The target was LYR motif-containing protein 9, with the sequence: MAPLPGAELVQTPLQLYRYLLRCCRQLPTKGIQEHYKHAVRQSFQVHSDEDNSERIQQIIKRAIEDADWIMNKYRKQN

The starting binder was a nanobody, numbered here sequentially along its chain: QVQLQESGGGLVQAGGSLRLSCAASGRTSSIDYMGWFRQAPGKEREFVATVSWSRGSTVYADFVKGRFTLSRDNAKNMVYLQMNSLKPEDTAVYYCGASRGSPVFPEYELYDYWGQGTQVTVSS

In silico complex, binder last:
């Protein structure tokens, strides 16, 4: 499941970056939002040298799944 | 099945250095990322550093600020965390973690394999 609408339109690293930042803004506190915004920025440094299109798509798919997991974790009580 | 074993923890004075090692065994070909997390008493396990097994790219938590260096040795299935300029707030159990995929987020629940941990204690 996608955490926000528009996940199917994410095809590039830049689109993924923007999408994940939108997901972070939905988290319940500013402290949690900033924690995960920072994580997103650092993750793009790790993957910045990736130029294989299949690997990029695997990374995008995993990132959207992980974002969904994180958002569900913080929605548990409501 | 992957097994991780940490070593190199101990007691050190502030300003000192330690080098942690993590040996992976088992089906190590399934590992995409390896790294270190830490847990201080009463806190959740927090990200320290991770490295891509195939590409060697590393990511560090902000609190590291250049003090720690993560390296890997694929031939030996090892990662190493060189910790310099240690501070009392670095005191924690350090856990080696590995993931079968490429986690975008440094969330410990997204890593698949864990060691038992090694204690690092930094005295003032």
């Amino acid at each position: 499941m996608a955490p926000l609408p528009g996940a199917e339109l994410v095809q590039t690293p830049l689109q993924l970056y923007r999408y994940l930042l939108r997901c972070c803004r939905q988290l319940p506190t500013k402290g949690i939002q900033e924690h995960y915004k920072h994580a997103v920025r650092q993750s793009f440094q790790v993957h910045s040298d990736e130029d294989n299109s299949e690997r990029i798509q695997q990374i995008i798919k995993r990132a959207i799944e992980d974002a969904d997991w994180i958002m569900n974790k913080y929605r548990k009580q409501n | 099945q992957v097994q991780l074993q940490e070593s190199g923890g101990g007691l050190v004075q502030a300003g000192g250095s330690l080098r942690l090692s993590c040996a992976a065994s088992g089906r190590t070909s399934s590992i995409d990322y390896m790294g270190w997390f830490r847990q201080a008493p009463g806190k959740e396990r927090e990200f320290v550093a991770t490295v891509s097994w195939s590409r060697g790219s590393t990511v560090y938590a902000d609190f590291v600020k250049g003090r720690f260096t993560l390296s890997r040795d694929n031939a030996k299935n090892m990662v190493y965390l060189q910790m310099n300029s240690l501070k009392p707030e670095d005191t924690a159990v350090y856990y080696c973690g590995a993931s079968r995929g490429s986690p975008v987020f440094p969330e410990y629940e997204l890593y698949d394999y864990w060691g038992q941990g090694t204690q690092v204690t930094v005295s003032s």

All structures and outcomes were computed predictions, and none was confirmed by experiment.

The first design carried F105S in the binder's CDR3, and predicted binding was reduced. The phenylalanine had rested among target L20, Y36, V40, D66, A67 and I70, a largely nonpolar patch of helical surface. With serine, no reliable complex was obtained, probably because a small polar group could not fill that space. The starting design remained the reference, the best so far and the basis for further substitutions.

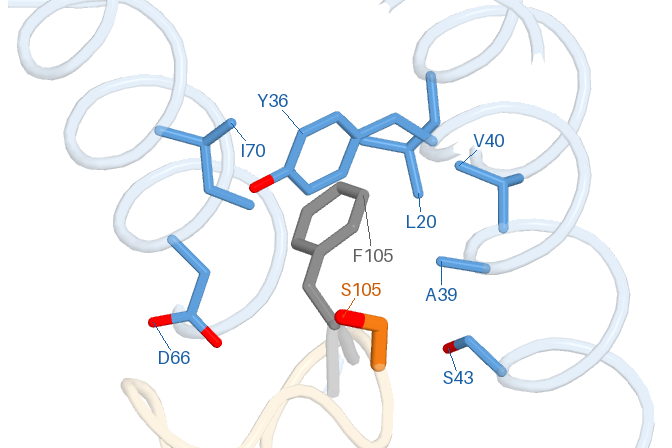
F105S near target L20, Y36, V40 and I70, with the old side chain gray, the new one orange and target residues blue. Dashes in these pictures mark polar contacts in a single prediction; only those that persist from model to model count as bonds in the text.

G101Q, also in CDR3, left predicted binding unchanged. Glycine had only grazed target R62, whereas glutamine lay against it and formed a backbone hydrogen bond. Binder S99 and D112 also engaged R62, but binder S57, Y60 and P103 lost interactions. Gains and losses may have cancelled, and glycine was kept.

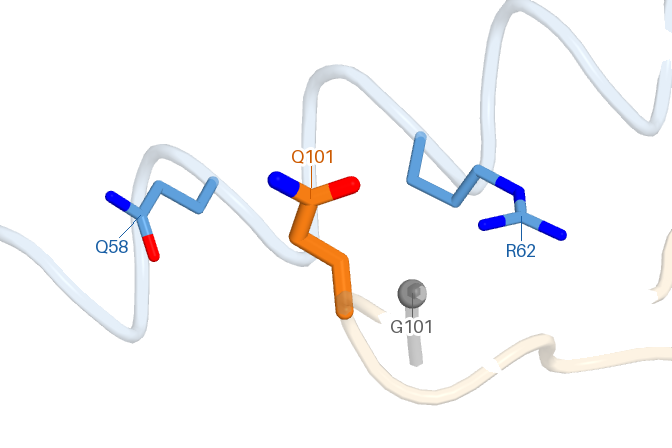
G101Q beside target Q58 and R62.

With L110P in CDR3, the nanobody was predicted to bind more weakly. Leucine had leaned on target D66 and W69 while its backbone hydrogen-bonded to R62. The proline variant could not be placed with confidence, perhaps because its short ring lacked leucine's reach toward the tryptophan. It was discarded.

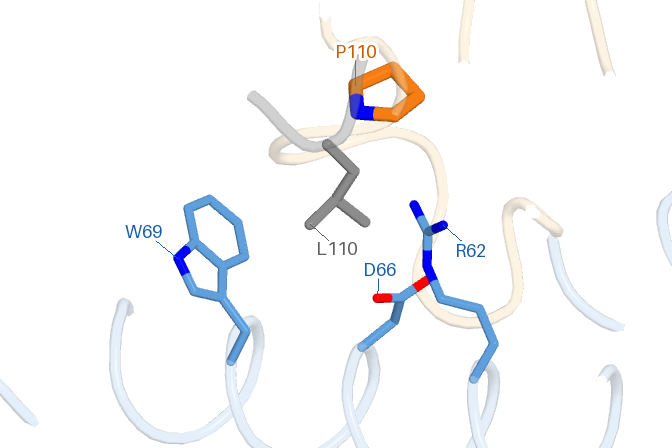
L110P, laid onto the earlier design's pose, with target R62, D66 and W69.

S57R in CDR2 made no appreciable difference to predicted binding. Arginine preserved serine's contact with target V46 and the hydrogen bond to its backbone, adding a bond to the Q45 backbone and a salt bridge with D49. Such polar gains may have been offset by the cost of ordering and desolvating a long charged side chain. The reference stood.

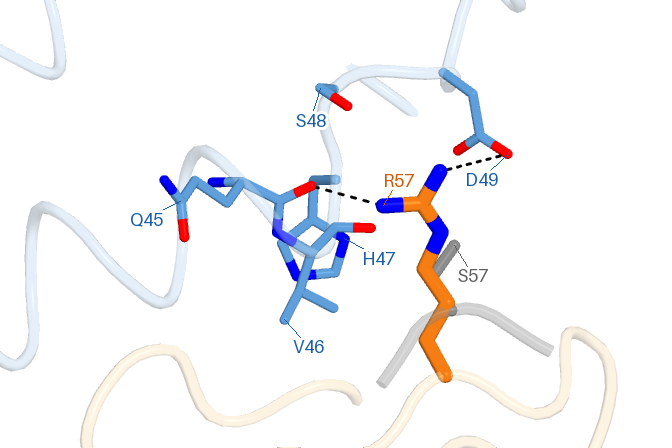
S57R with target Q45, V46 and D49.

Predicted binding was improved by V104M in CDR3. Valine had touched target S43 and A63; methionine retained both, extended to L20 and D66, and made a backbone hydrogen bond to D66. Elsewhere, binder R55 gained a hydrogen bond to target H47. The longer, flexible side chain probably filled the space between the helices more completely, and this design became the reference.

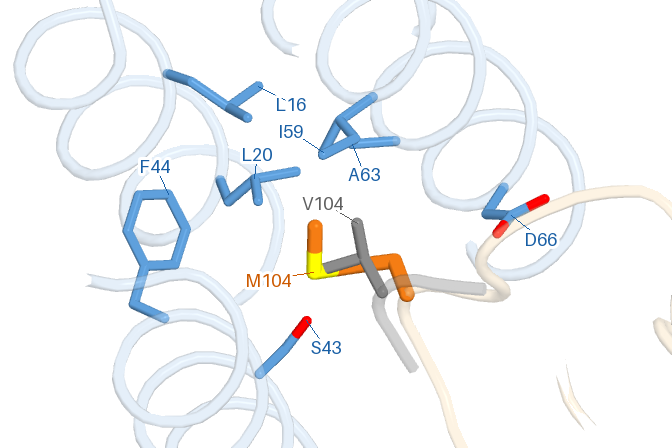
V104M among target L20, S43, A63 and D66.

V59I in CDR2 left predicted binding where it was. Isoleucine met target Q42 and V46 just as valine had, so its extra carbon found no new partner. Binder M104 gained a backbone hydrogen bond to target S43, while binder R55 lost its bonds to V46 and H47. Valine was retained.

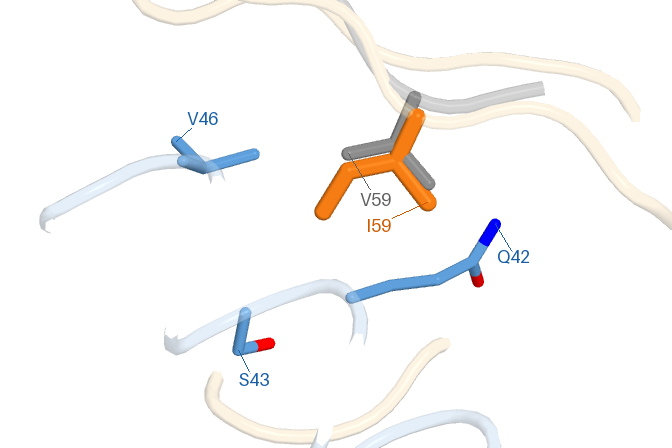
V59I next to target Q42, S43 and V46.

The next design combined F105V and E107S in CDR3 and was predicted to bind much more weakly. Besides shrinking the aromatic side chain at 105, it removed a glutamate that had hydrogen-bonded to target Y36, contacted W69 and I70, and formed a salt bridge with K73. No dependable pose emerged. Either loss could have been responsible, and neither substitution was kept.

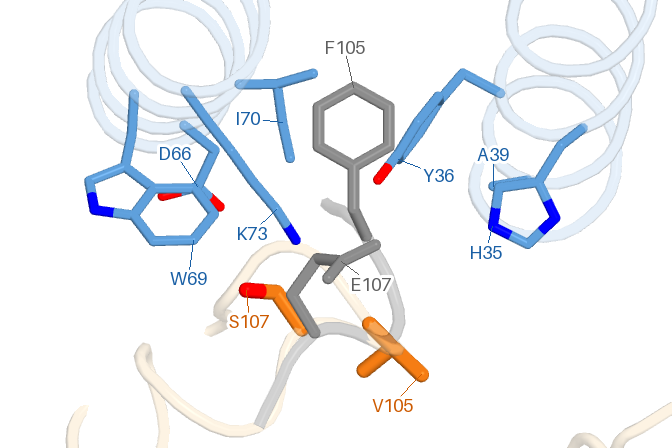
F105V and E107S, laid onto the earlier design's pose, with target Y36, W69, I70 and K73.

M104L reduced predicted binding and was rejected. Methionine's contacts with target L20, S43, A63 and D66 gave way to an uncertain arrangement. Since leucine is also hydrophobic, shape was the likelier cause: an unbranched chain may have fitted where both branched residues, valine and leucine, did less well.

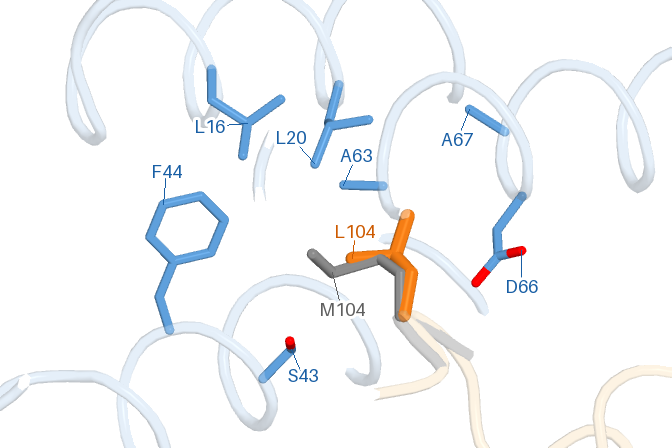
M104L among target L20, S43, A63 and D66.

The design bearing F105Q was predicted to bind more weakly. In the reference, the ring lay against target Y36, A39, V40, D66, A67 and I70, but the variant had no trustworthy placement. Although longer than serine, glutamine offered a polar amide where a broad nonpolar face appeared to be needed. Phenylalanine stayed.

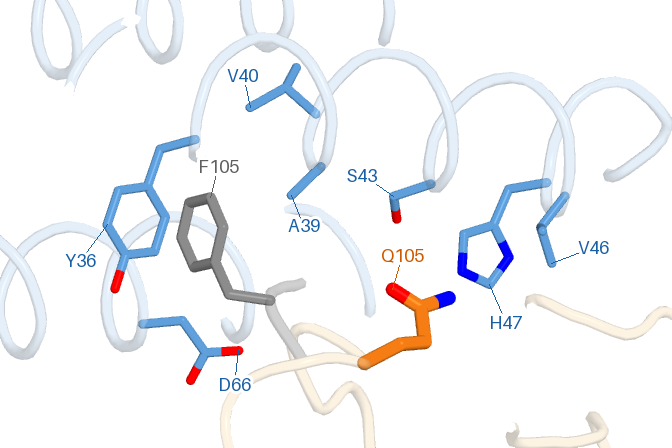
F105Q, laid onto the earlier design's pose, with target Y36, A39, V40 and D66.

Together, D32N in CDR1 and F105W left predicted binding unchanged. The salt bridge from binder position 32 to target R55 became a hydrogen bond, and tryptophan covered nearly the same patch as phenylalanine, trading A39 for L20. The pose shifted: among other changes, binder Y33 lost target H47, and binder R100 approached the like charge of target R62. Another aromatic ring thus seemed acceptable at 105, although the individual effects could not be separated. The pair was not adopted.

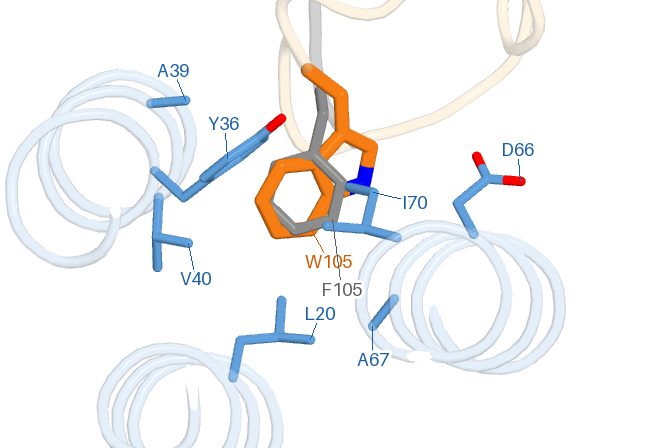
F105W among target L20, Y36, V40, A67 and I70.

Predicted binding was sharply reduced by L110V. Leucine's contacts with target R62, D66 and W69 were replaced by no convincing complex. Valine is nonpolar and lacks proline's ring constraint, so the two results together suggested that leucine's length and shape mattered. The reference was left as it was.

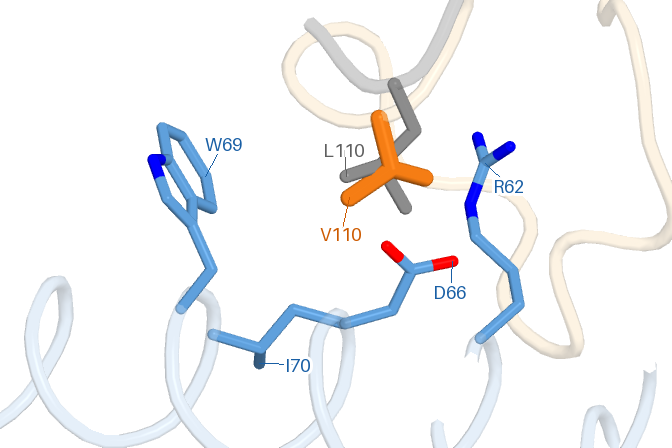
L110V with target R62, D66 and W69.

A design pairing R55T in CDR2 with E107D was predicted to bind more tightly. Binder R55 had hydrogen-bonded to target H47 and the V46 backbone and formed salt bridges with D49 and E50, whereas threonine only brushed V46 and E50. Aspartate at 107 lost I70 but preserved the interactions with Y36, W69 and K73, and binder M104 gained a backbone hydrogen bond to target S43. These mostly diminished contacts did not explain the gain, and neither substitution could be credited alone. Both entered the new reference.

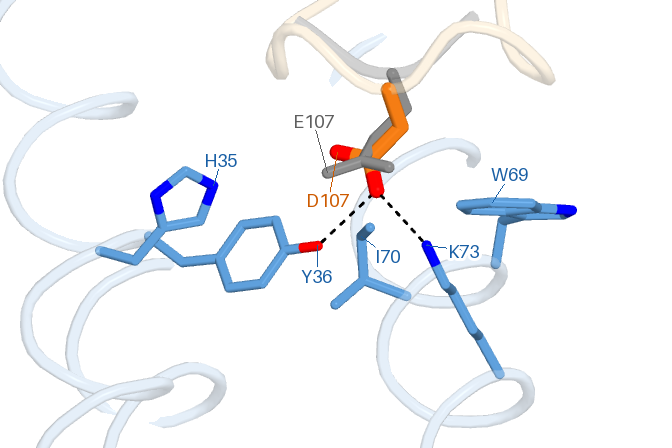
E107D with target Y36, W69, I70 and K73.

F105M greatly reduced predicted binding. The ring's contacts with target Y36, V40, D66, A67 and I70 had no reliable counterpart in the variant, which was dropped. Hydrophobicity alone therefore seemed insufficient, as the flexible chain that suited position 104 could not substitute for a flat, rigid ring at 105.

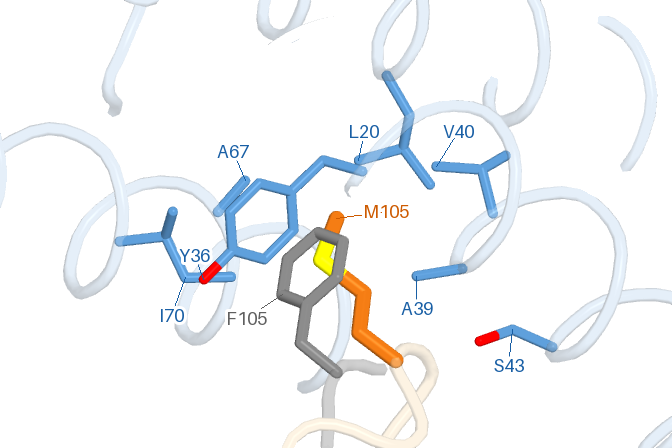
F105M among target L20, Y36, V40 and I70.

With E109T in CDR3, the binder was predicted to bind far more weakly. Glutamate had lain along target W69 and formed a salt bridge with K73; with threonine, the binding mode was unresolved. A short neutral residue presumably lacked the reach and charge for this role, even with binder D107 still present. Glutamate was kept.

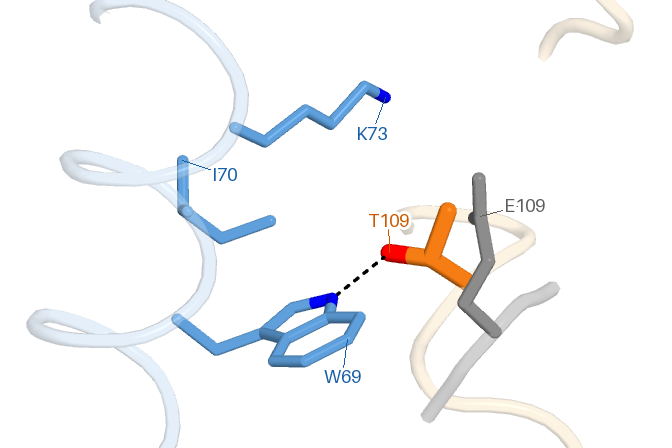
E109T near target W69, I70 and K73.

S52L in CDR2 greatly improved predicted binding. Serine had scarcely reached target V46, while leucine settled against both V46 and H47. The backbone hydrogen bond between binder M104 and target S43 disappeared, but covering the valine and the histidine ring with a nonpolar side chain apparently outweighed that loss. This design became the reference.

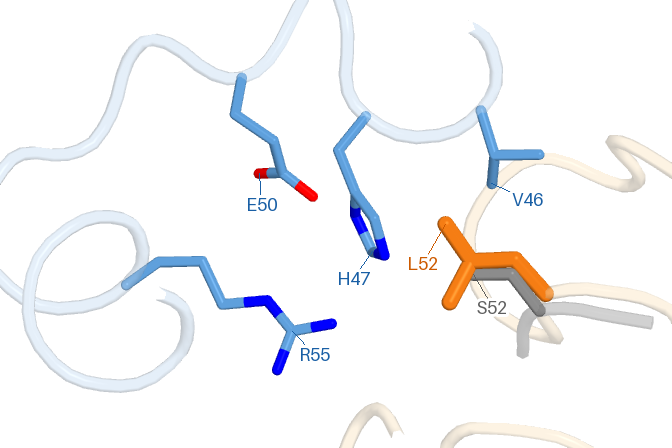
S52L beside target V46, H47, E50 and R55.

L52R, combined with P103W in CDR3, caused a large reduction in predicted binding. Leucine had covered target V46 and H47, and proline had rested against R62, but the double variant yielded no credible pose. Arginine may have brought charge to a site that favored a nonpolar group, or tryptophan may have crowded the interface and loosened the loop. The causes could not be distinguished, and both substitutions were set aside.

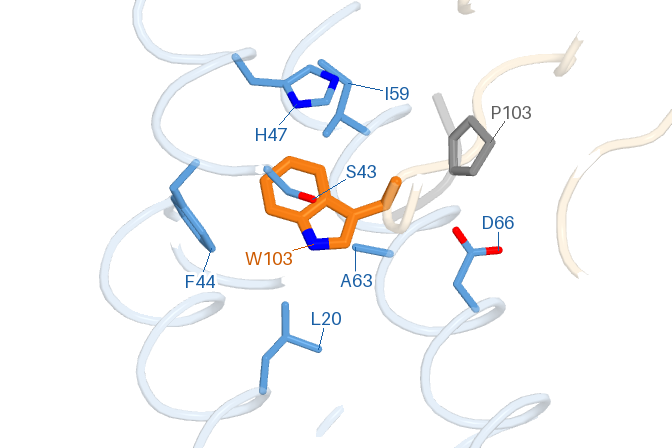
P103W with target L20, S43, F44, H47 and A63.

Predicted binding was unchanged by T58S in CDR2. Both residues made only marginal contact with target V46, so the lost methyl group probably contributed little. Binder M104 gained contact with target V40 without evident benefit, and threonine was retained.

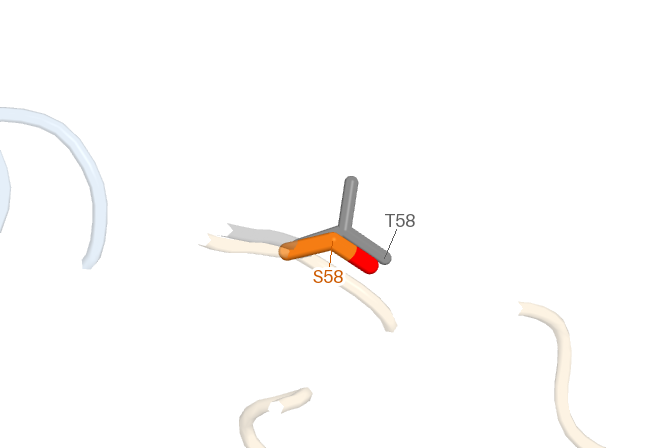
T58S, with no target residue close enough to be drawn.

The best design overall carried S52L, R55T, V104M and E107D. It had a confidently modelled interface and was predicted to bind much more tightly than the starting nanobody. Its sequence was: QVQLQESGGGLVQAGGSLRLSCAASGRTSSIDYMGWFRQAPGKEREFVATVLWSTGSTVYADFVKGRFTLSRDNAKNMVYLQMNSLKPEDTAVYYCGASRGSPMFPDYELYDYWGQGTQVTVSS

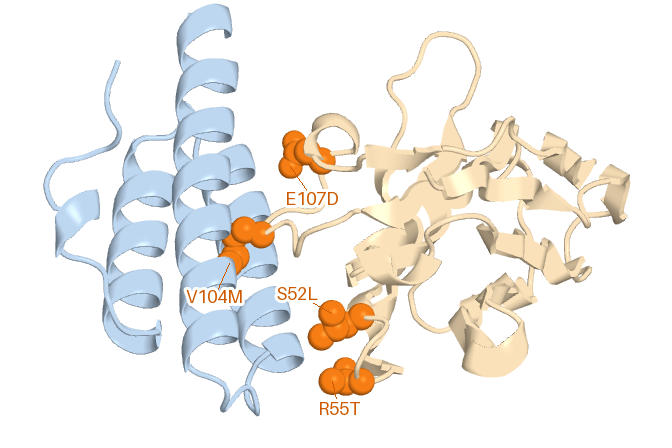
The final complex, with the target pale blue, the binder pale orange and side chains differing from the start as orange spheres.

Taken together, the predictions favored a CDR3 fitted closely to the target's helices. This meant a large aromatic residue at binder position 105 against target Y36, V40 and I70, methionine at 104 reaching L20 and A63, and leucine at 110 against D66 and W69. Acidic residues at 107 and 109 complemented target K73, with aspartate sufficing at 107. In CDR2, the predictions favored a nonpolar leucine at 52 over target V46 and H47, while the salt bridges of binder R55 appeared dispensable.

The predictions argued against non-aromatic residues at 105, branched ones at 104, shorter ones at 110, loss of the glutamate at 109, and the combination of arginine at 52 with tryptophan at 103. Additional polar contacts from positions 57 and 101 brought no predicted benefit. The clearest gains in predicted binding came from nonpolar side chains of suitable shape that reached target surface their predecessors had missed.